# Designing a minibinder along a strand of a DUF4269 protein

A phenylalanine sits in a loop of our target, just ahead of a β-strand and close to a helix. Together these form the binding site on a bacterial DUF4269 domain-containing protein.

Target sequence: MEKDWTNIEYLLNGNTKQQQSYNILMNANIFRILKEYSPILVGTIPLEIDIEKSDLDIICEVHNFYEFEKLIKNSFQKYENFNINKINENQAIVANFFIKEFEIEIYGQAIPTKEQYGYRHMIIEDKILKLGGNKLKREIINLKRNGIKTEPAFAKYLNLNGNSYEELLKLENMSNRDIELILS

Starting minibinder, 64 residues: GEVVFQDDDYRVVLMKDETDEDGNRKVVYDVYARVDGEFVFDATSKVFYDKDGNFLQEQIFYVN

Computed backbone of the complex, before any changes:
Amino acid sequence: MEKDWTNIEYLLNGNTKQQQSYNILMNANIFRILKEYSPILVGTIPLEIDIEKSDLDIICEVHNFYEFEKLIKNSFQKYENFNINKINENQAIVANFFIKEFEIEIYGQAIPTKEQYGYRHMIIEDKILKLGGNKLKREIINLKRNGIKTEPAFAKYLNLNGNSYEELLKLENMSNRDIELILS
Amino acid sequence: GEVVFQDDDYRVVLMKDETDEDGNRKVVYDVYARVDGEFVFDATSKVFYDKDGNFLQEQIFYVN
Repeated sequence: MEKDWTNIEYLLNGNTKQQQSYNILMNANIFRILKEYSPILVGTIPLEIDIEKSDLDIICEVHNFYEFEKLIKNSFQKYENFNINKINENQAIVANFFIKEFEIEIYGQAIPTKEQYGYRHMIIEDKILKLGGNKLKREIINLKRNGIKTEPAFAKYLNLNGNSYEELLKLENMSNRDIELILS
Repeated sequence: GEVVFQDDDYRVVLMKDETDEDGNRKVVYDVYARVDGEFVFDATSKVFYDKDGNFLQEQIFYVN
């Protein structure tokens, strides 16, 4: 069965960081508050390739930015270092804040969440991790600890040239066999 | 700072308007919201423009 990334219950049975993440998200009611925005937890913690400073990243589909900003402010302004960024290049609204040691990022665009880069990258990276096993996972974590971002780390391991973020997306429709050939 | 916008709900005060040596512009505003008839500090807004004057980003830091 393919994992349902839209449901964070899988974190309960995960590693320590994932269990802590579940408690943070539930105690702050994050997914309930965001329920109308198709929220998905993405990034390295779901994939178990996080390092010490990894964040909790939630992507959302947002068409009314004014109403979204109002909801986010009213719900999360109370948390440490709460700020909102409105980014023209991405046509995105992003909120960042801390709960305990976790930095929370809520990222909104007028794009279905399963079509956003954050989701698509996570799905490809998950497939690569499953096919590449522990050797690949260890090397990805090593590259990240040396300051290389996640997508560039995957691209480096796979010898993909060009823009890492775009080149990884080209793999999303490949068969398991084709990806295994790249890994070999 | 100069009040650059005010309506019944908000007052915006220009705090800084600087251009760096590469031509990138940063404008800082303090934003006050009316609460019980009084304007109370609500947020600092930082707005960034590129050398050609195109809007890049707005960062808004709210009080908690």

All structures and outcomes here are computed, and none has been tested in the laboratory.

The binder's fifth strand pairs with the target's strand: binder Leu56, Glu58 and Ile60 make backbone hydrogen bonds with target Asn88, Lys86 and Ile84, respectively. Binder Tyr62 rests against the target's Phe82 and its neighbours. Every swap is made in the binder, and each candidate is compared with the best design so far.

## 1. Gln57→Lys/Phe61→Leu

Gln57→Lys/Phe61→Leu comes out far behind the starting design in the prediction. Gln57 hydrogen-bonds to target Asn85, and Phe61 lies against target Asn83. Lysine replaces a neutral amide with a positive charge, while leucine removes a flat ring. The candidate has no reliable docking position, and either swap could be responsible.

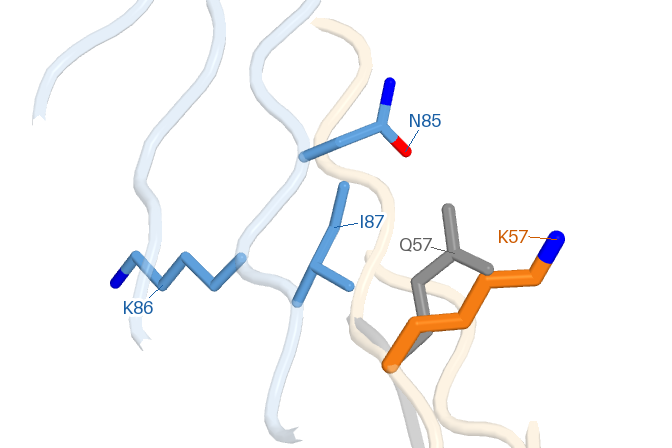
Gln57→Lys, overlaid on the earlier pose near target Asn85, Lys86 and Ile87, with the old side chain gray, the new one orange and target residues blue. Dashes in these pictures mark polar contacts in a single prediction; only those that persist from model to model count as bonds in the text.

## 2. Tyr62→Phe

With Tyr62→Phe, the design is expected to be a much weaker binder. The tyrosine nestles among target Lys73, Gln77, Phe82 and Ile84 and hydrogen-bonds to Glu69. Phenylalanine lacks only the hydroxyl, yet the modelled complex becomes uncertain. That polar tip seems to matter, although this does not establish the Glu69 bond as the reason.

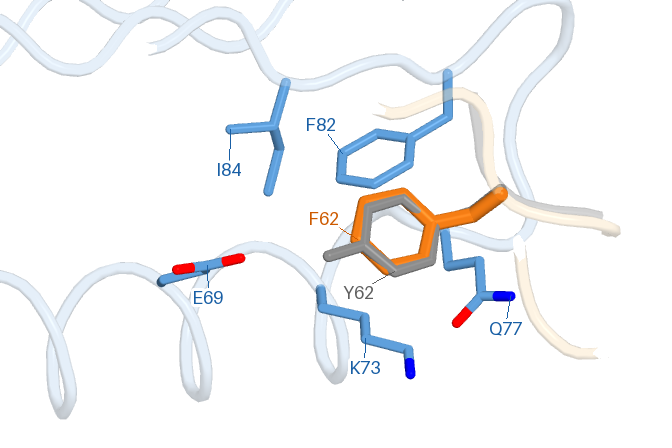
Tyr62→Phe among target Glu69, Lys73, Gln77, Phe82 and Ile84.

## 3. Tyr10→Asn/Phe61→Ala

Tyr10→Asn/Phe61→Ala is a better predicted binder and becomes the best design so far. Position 10, on the second strand, makes no lasting target contact with either side chain. Ala61 only grazes target Phe82 and Asn83, but binder Tyr62 gains a backbone hydrogen bond with Phe82 while losing its bond to Glu69.

Removing the bulky ring may let the strands pair further, though the two swaps cannot be separated. Evidently a design can improve without the Glu69 bond.

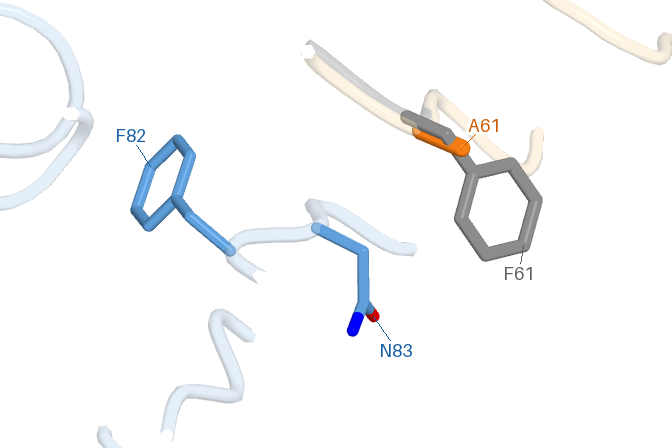
Phe61→Ala beside target Phe82 and Asn83.

## 4. Leu56→Val/Glu58→Ile

The prediction puts Leu56→Val/Glu58→Ile far behind, with no dependable pose. Both positions pair with the target's backbone, and in the best design so far Glu58 also forms a salt bridge with target Lys86. Valine and isoleucine generally suit strands, but isoleucine cannot complement lysine's charge, which may be part of the cost.

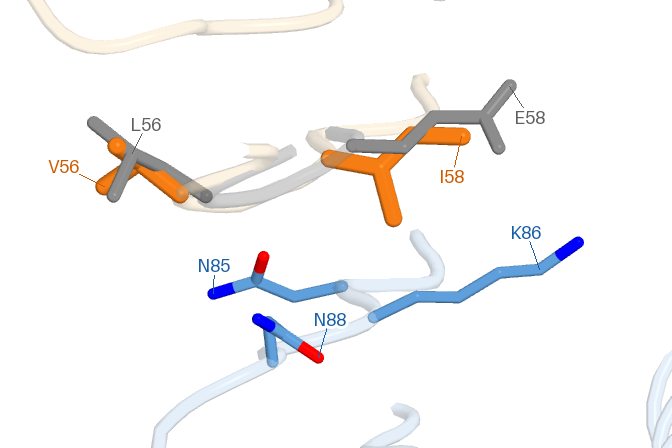
Leu56→Val/Glu58→Ile, overlaid on the earlier pose near target Asn85, Lys86 and Asn88.

## 5. Tyr62→Lys

Tyr62→Lys gives a far poorer predicted binder, whose placement is unresolved. Tyrosine presents a broad ring to target Lys73, Gln77, Phe82 and Ile84. A thin, flexible lysine probably covers that surface poorly, and it would bring a like charge close to Lys73.

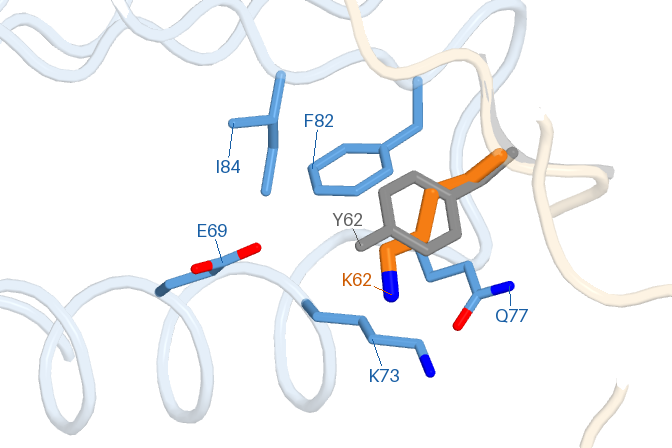
Tyr62→Lys, overlaid on the earlier pose among target Glu69, Lys73, Gln77, Phe82 and Ile84.

## 6. Asp42→Glu

Asp42→Glu comes out ahead in the prediction and is carried forward. From the binder's fourth strand, both acids form a salt bridge with target Lys73 and a hydrogen bond to Gln77. The unchanged contacts do not explain the gain, though glutamate's extra methylene may make these partners easier to reach.

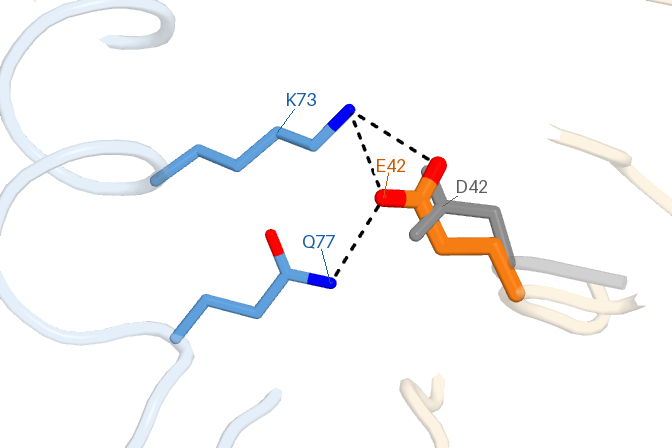
Asp42→Glu facing target Lys73 and Gln77.

## 7. Phe55→Leu

After Phe55→Leu, we expect a weaker binder, so phenylalanine stays. This loop residue just before the fifth strand keeps its backbone hydrogen bond to target Asn88, but leucine no longer rests against that residue. Binder Ile60 also loses its packing against target Ile84. A flat ring plausibly covers the asparagine better than a branched chain does.

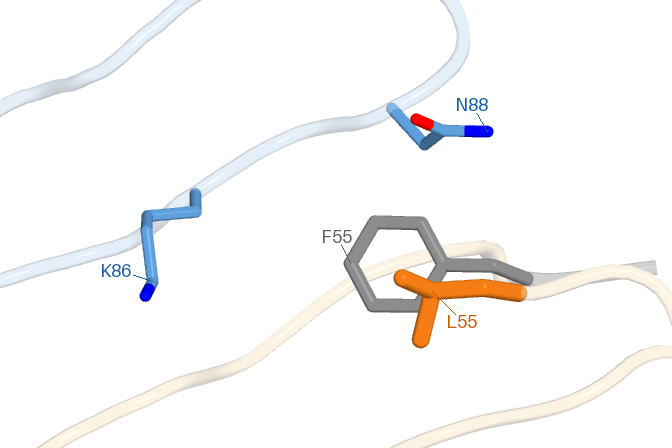
Phe55→Leu near target Lys86 and Asn88.

## 8. Ile60→Val

Ile60→Val falls far behind in the prediction, leaving no trustworthy arrangement of the chains. Ile60 meets target Ile84 through both backbone hydrogen bonding and side-chain packing. Valine is also β-branched but is one carbon shorter, so it may leave a gap in the middle of the paired strands.

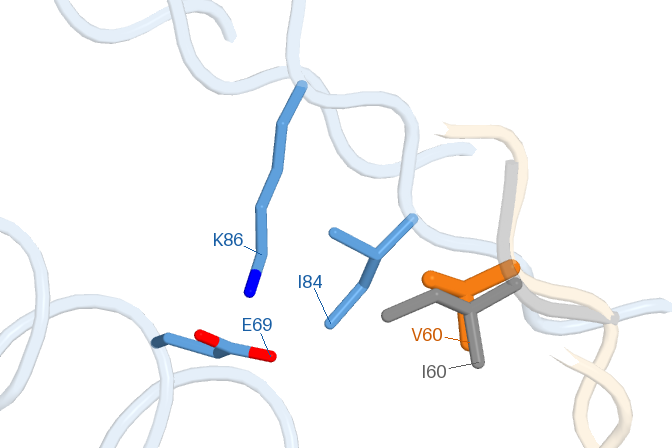
Ile60→Val, overlaid on the earlier pose near target Glu69, Ile84 and Lys86.

## 9. Phe55→Tyr/Glu58→Met

The candidate with Phe55→Tyr/Glu58→Met is expected to be a much weaker binder and cannot be placed with confidence. Tyrosine adds a hydroxyl to the ring that lay against target Asn88, and methionine removes the charge that paired with target Lys86. The missing acid is a reasonable suspect, but tyrosine may contribute too.

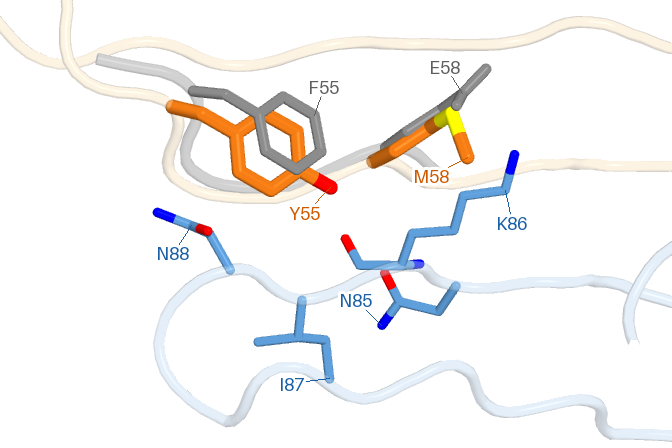
Phe55→Tyr/Glu58→Met, overlaid on the earlier pose along target Asn85, Lys86, Ile87 and Asn88.

## 10. Ala61→Asn/Tyr62→Trp

Ala61→Asn/Tyr62→Trp is a far poorer predicted binder, without a settled pose. Asparagine adds an amide where alanine just brushed target Phe82 and Asn83. Tryptophan's larger rings may not fit tyrosine's niche between the target's helix and strand, though the pair does not isolate that effect.

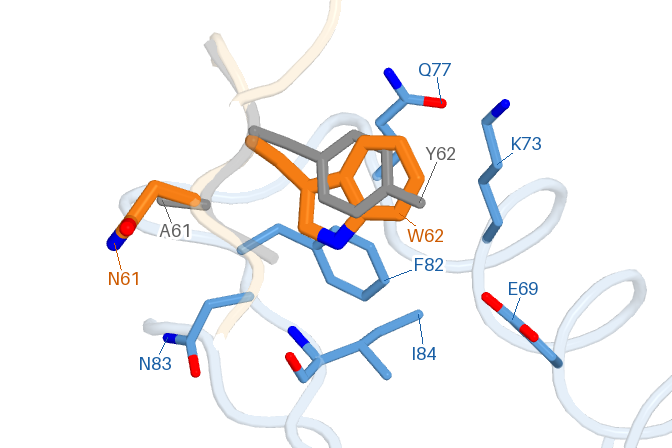
Ala61→Asn/Tyr62→Trp, overlaid on the earlier pose among target Glu69, Lys73, Gln77, Phe82, Asn83 and Ile84.

## 11. Ile60→Phe/Asn64→Thr

In the prediction, Ile60→Phe/Asn64→Thr lands far behind and docks unreliably. The terminal Asn64 has only glancing contact with target Gln77 and Asn81, whereas Ile60 sits against Ile84. Taken with the valine result, this suggests that position 60 needs a particular size and shape, although threonine's part is unknown.

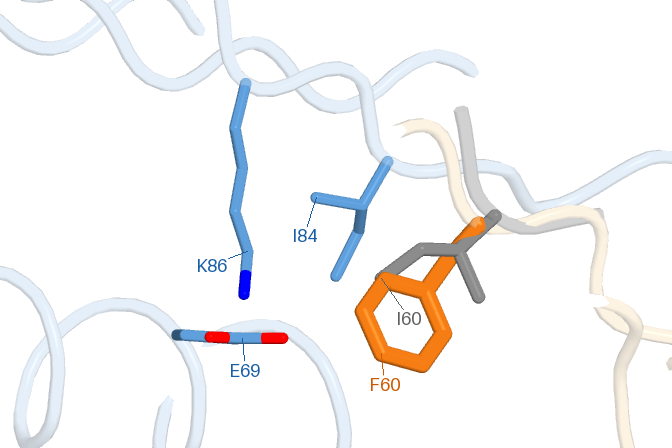
Ile60→Phe, overlaid on the earlier pose near target Glu69, Ile84 and Lys86.

## 12. Leu56→Met/Gln57→Glu

Leu56→Met/Gln57→Glu is expected to be a far weaker binder, with no clear binding mode. Leu56 pairs with target Asn88 through its backbone, which methionine could also do. Gln57 lies against target Asn85 and hydrogen-bonds to it. Glutamate has a similar shape but is charged and cannot donate a side-chain hydrogen bond. Either swap might disturb this end of the strand.

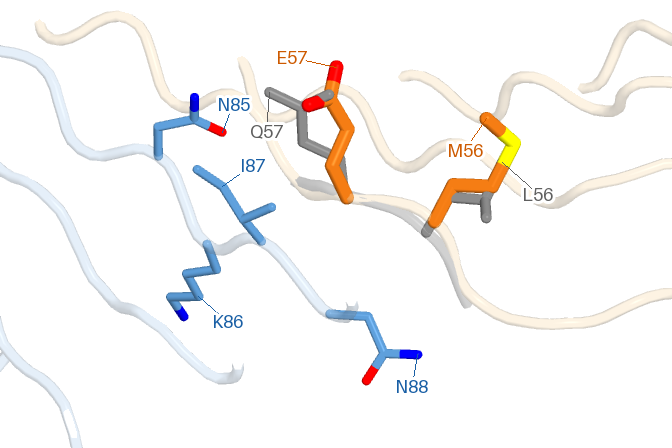
Leu56→Met/Gln57→Glu, overlaid on the earlier pose along target Asn85, Lys86, Ile87 and Asn88.

## 13. Gln59→Asn/Ala61→Gln

Gln59→Asn/Ala61→Gln is a better predicted binder and takes over as the best design so far. Both positions previously touched the target only lightly. Now Asn59 hydrogen-bonds to target Asn83 and Asn85 and lies against the latter, while Gln61 bonds to target Asn81 and the backbone of Phe82.

Amides both donate and accept hydrogen bonds, so they suit this row of asparagines. The new bonds apparently outweigh the packing lost between binder Gln57 and target Asn85, and between binder Ile60 and target Ile84. The credit belongs to the pair.

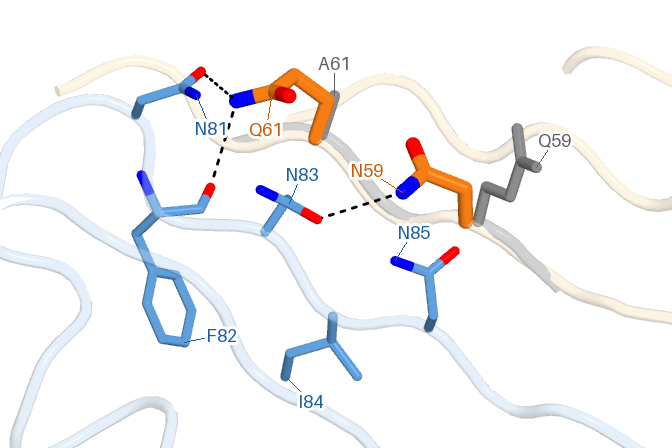
Gln59→Asn/Ala61→Gln along target Asn81, Phe82, Asn83, Ile84 and Asn85.

## 14. Phe55→Ile

Phe55→Ile comes out behind in the prediction and is set aside. Like leucine, isoleucine keeps the backbone bond to target Asn88 but loses the packing against it. Binder Gln61 gains packing against target Asn83, while binder Glu58 loses its salt bridge with Lys86. Hydrophobicity alone seems a poor substitute for the ring.

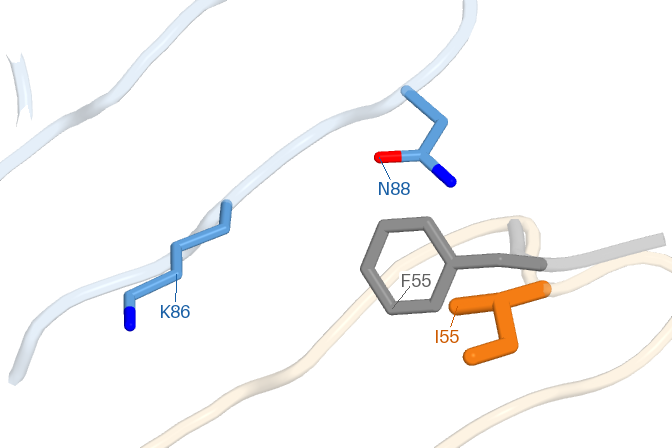
Phe55→Ile near target Lys86 and Asn88.

## 15. Gln57→Leu/Glu58→Arg

With Gln57→Leu/Glu58→Arg we get a much poorer predicted binder and no credible pose. Leucine might preserve Gln57's packing against target Ile87, but its side chain cannot hydrogen-bond to Asn85. Arginine puts a positive charge opposite target Lys86. Both changes plausibly hurt, in unknown proportions.

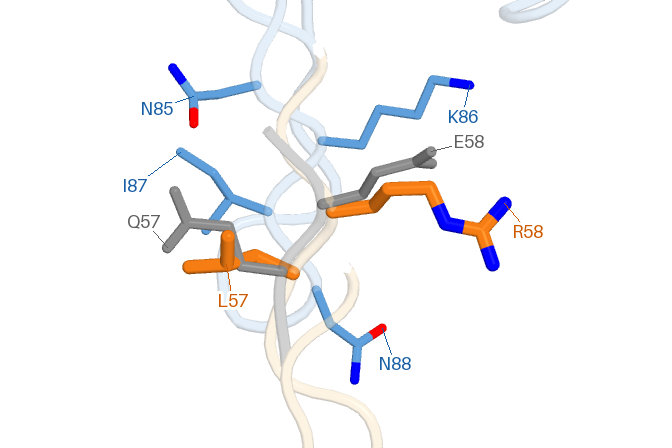
Gln57→Leu/Glu58→Arg, overlaid on the earlier pose along target Asn85, Lys86, Ile87 and Asn88.

## 16. Glu58→Ser/Tyr62→Phe

Glu58→Ser/Tyr62→Phe comes out far behind in the prediction, its position on the target undetermined. Serine cannot form the salt bridge with target Lys86, and phenylalanine removes the hydroxyl from the ring beside target Phe82. Since Tyr62→Phe alone caused a large drop earlier, we learn little about serine.

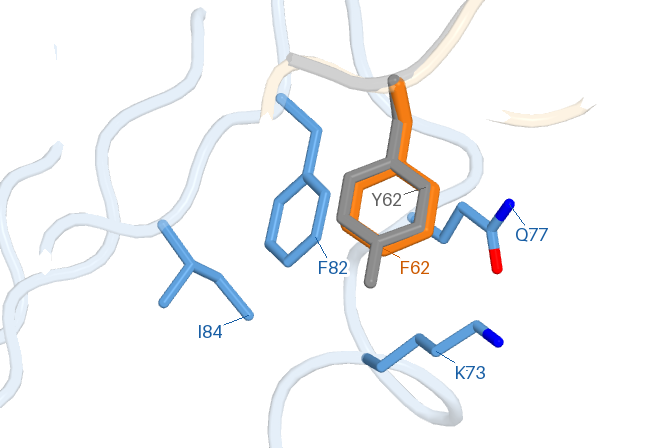
Tyr62→Phe, overlaid on the earlier pose among target Lys73, Gln77, Phe82 and Ile84.

## What this target wants from a binder

The best design overall is candidate 13, which differs from the start by Tyr10→Asn/Asp42→Glu/Gln59→Asn/Phe61→Gln. It is a far better predicted binder than the starting design, and its interface is modelled with confidence.

Final sequence: GEVVFQDDDNRVVLMKDETDEDGNRKVVYDVYARVDGEFVFEATSKVFYDKDGNFLQENIQYVN

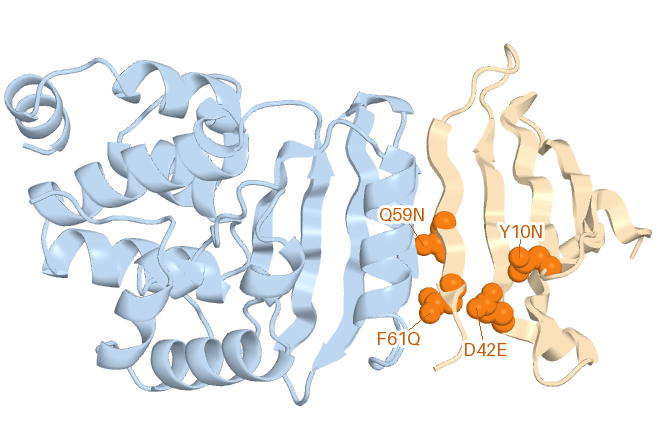
The whole final complex, with the target pale blue, the binder pale orange and the side chains that differ from the start shown as orange spheres.

The predictions favor a binder strand whose backbone pairs with the target from Phe82 to Asn88, using binder positions 56, 58, 60 and 62. They favor tyrosine at 62 between the target's helix and strand, isoleucine at 60 beside target Ile84, and phenylalanine at 55 against target Asn88. Glutamate at 42 does better than aspartate opposite target Lys73.

The favored design also places Glu58 against target Lys86, keeps Leu56, and offers the amides of Gln57, Asn59 and Gln61 to the target's asparagines. These preferences are less certain, because those positions changed only in pairs.

The predictions argue against replacing Tyr62, shortening Ile60 or trading Phe55 for an aliphatic side chain. More tentatively, they discourage removing the acid at 58 or the amide at 57. Even a conservative swap can be costly here, down to a single hydroxyl or methyl group.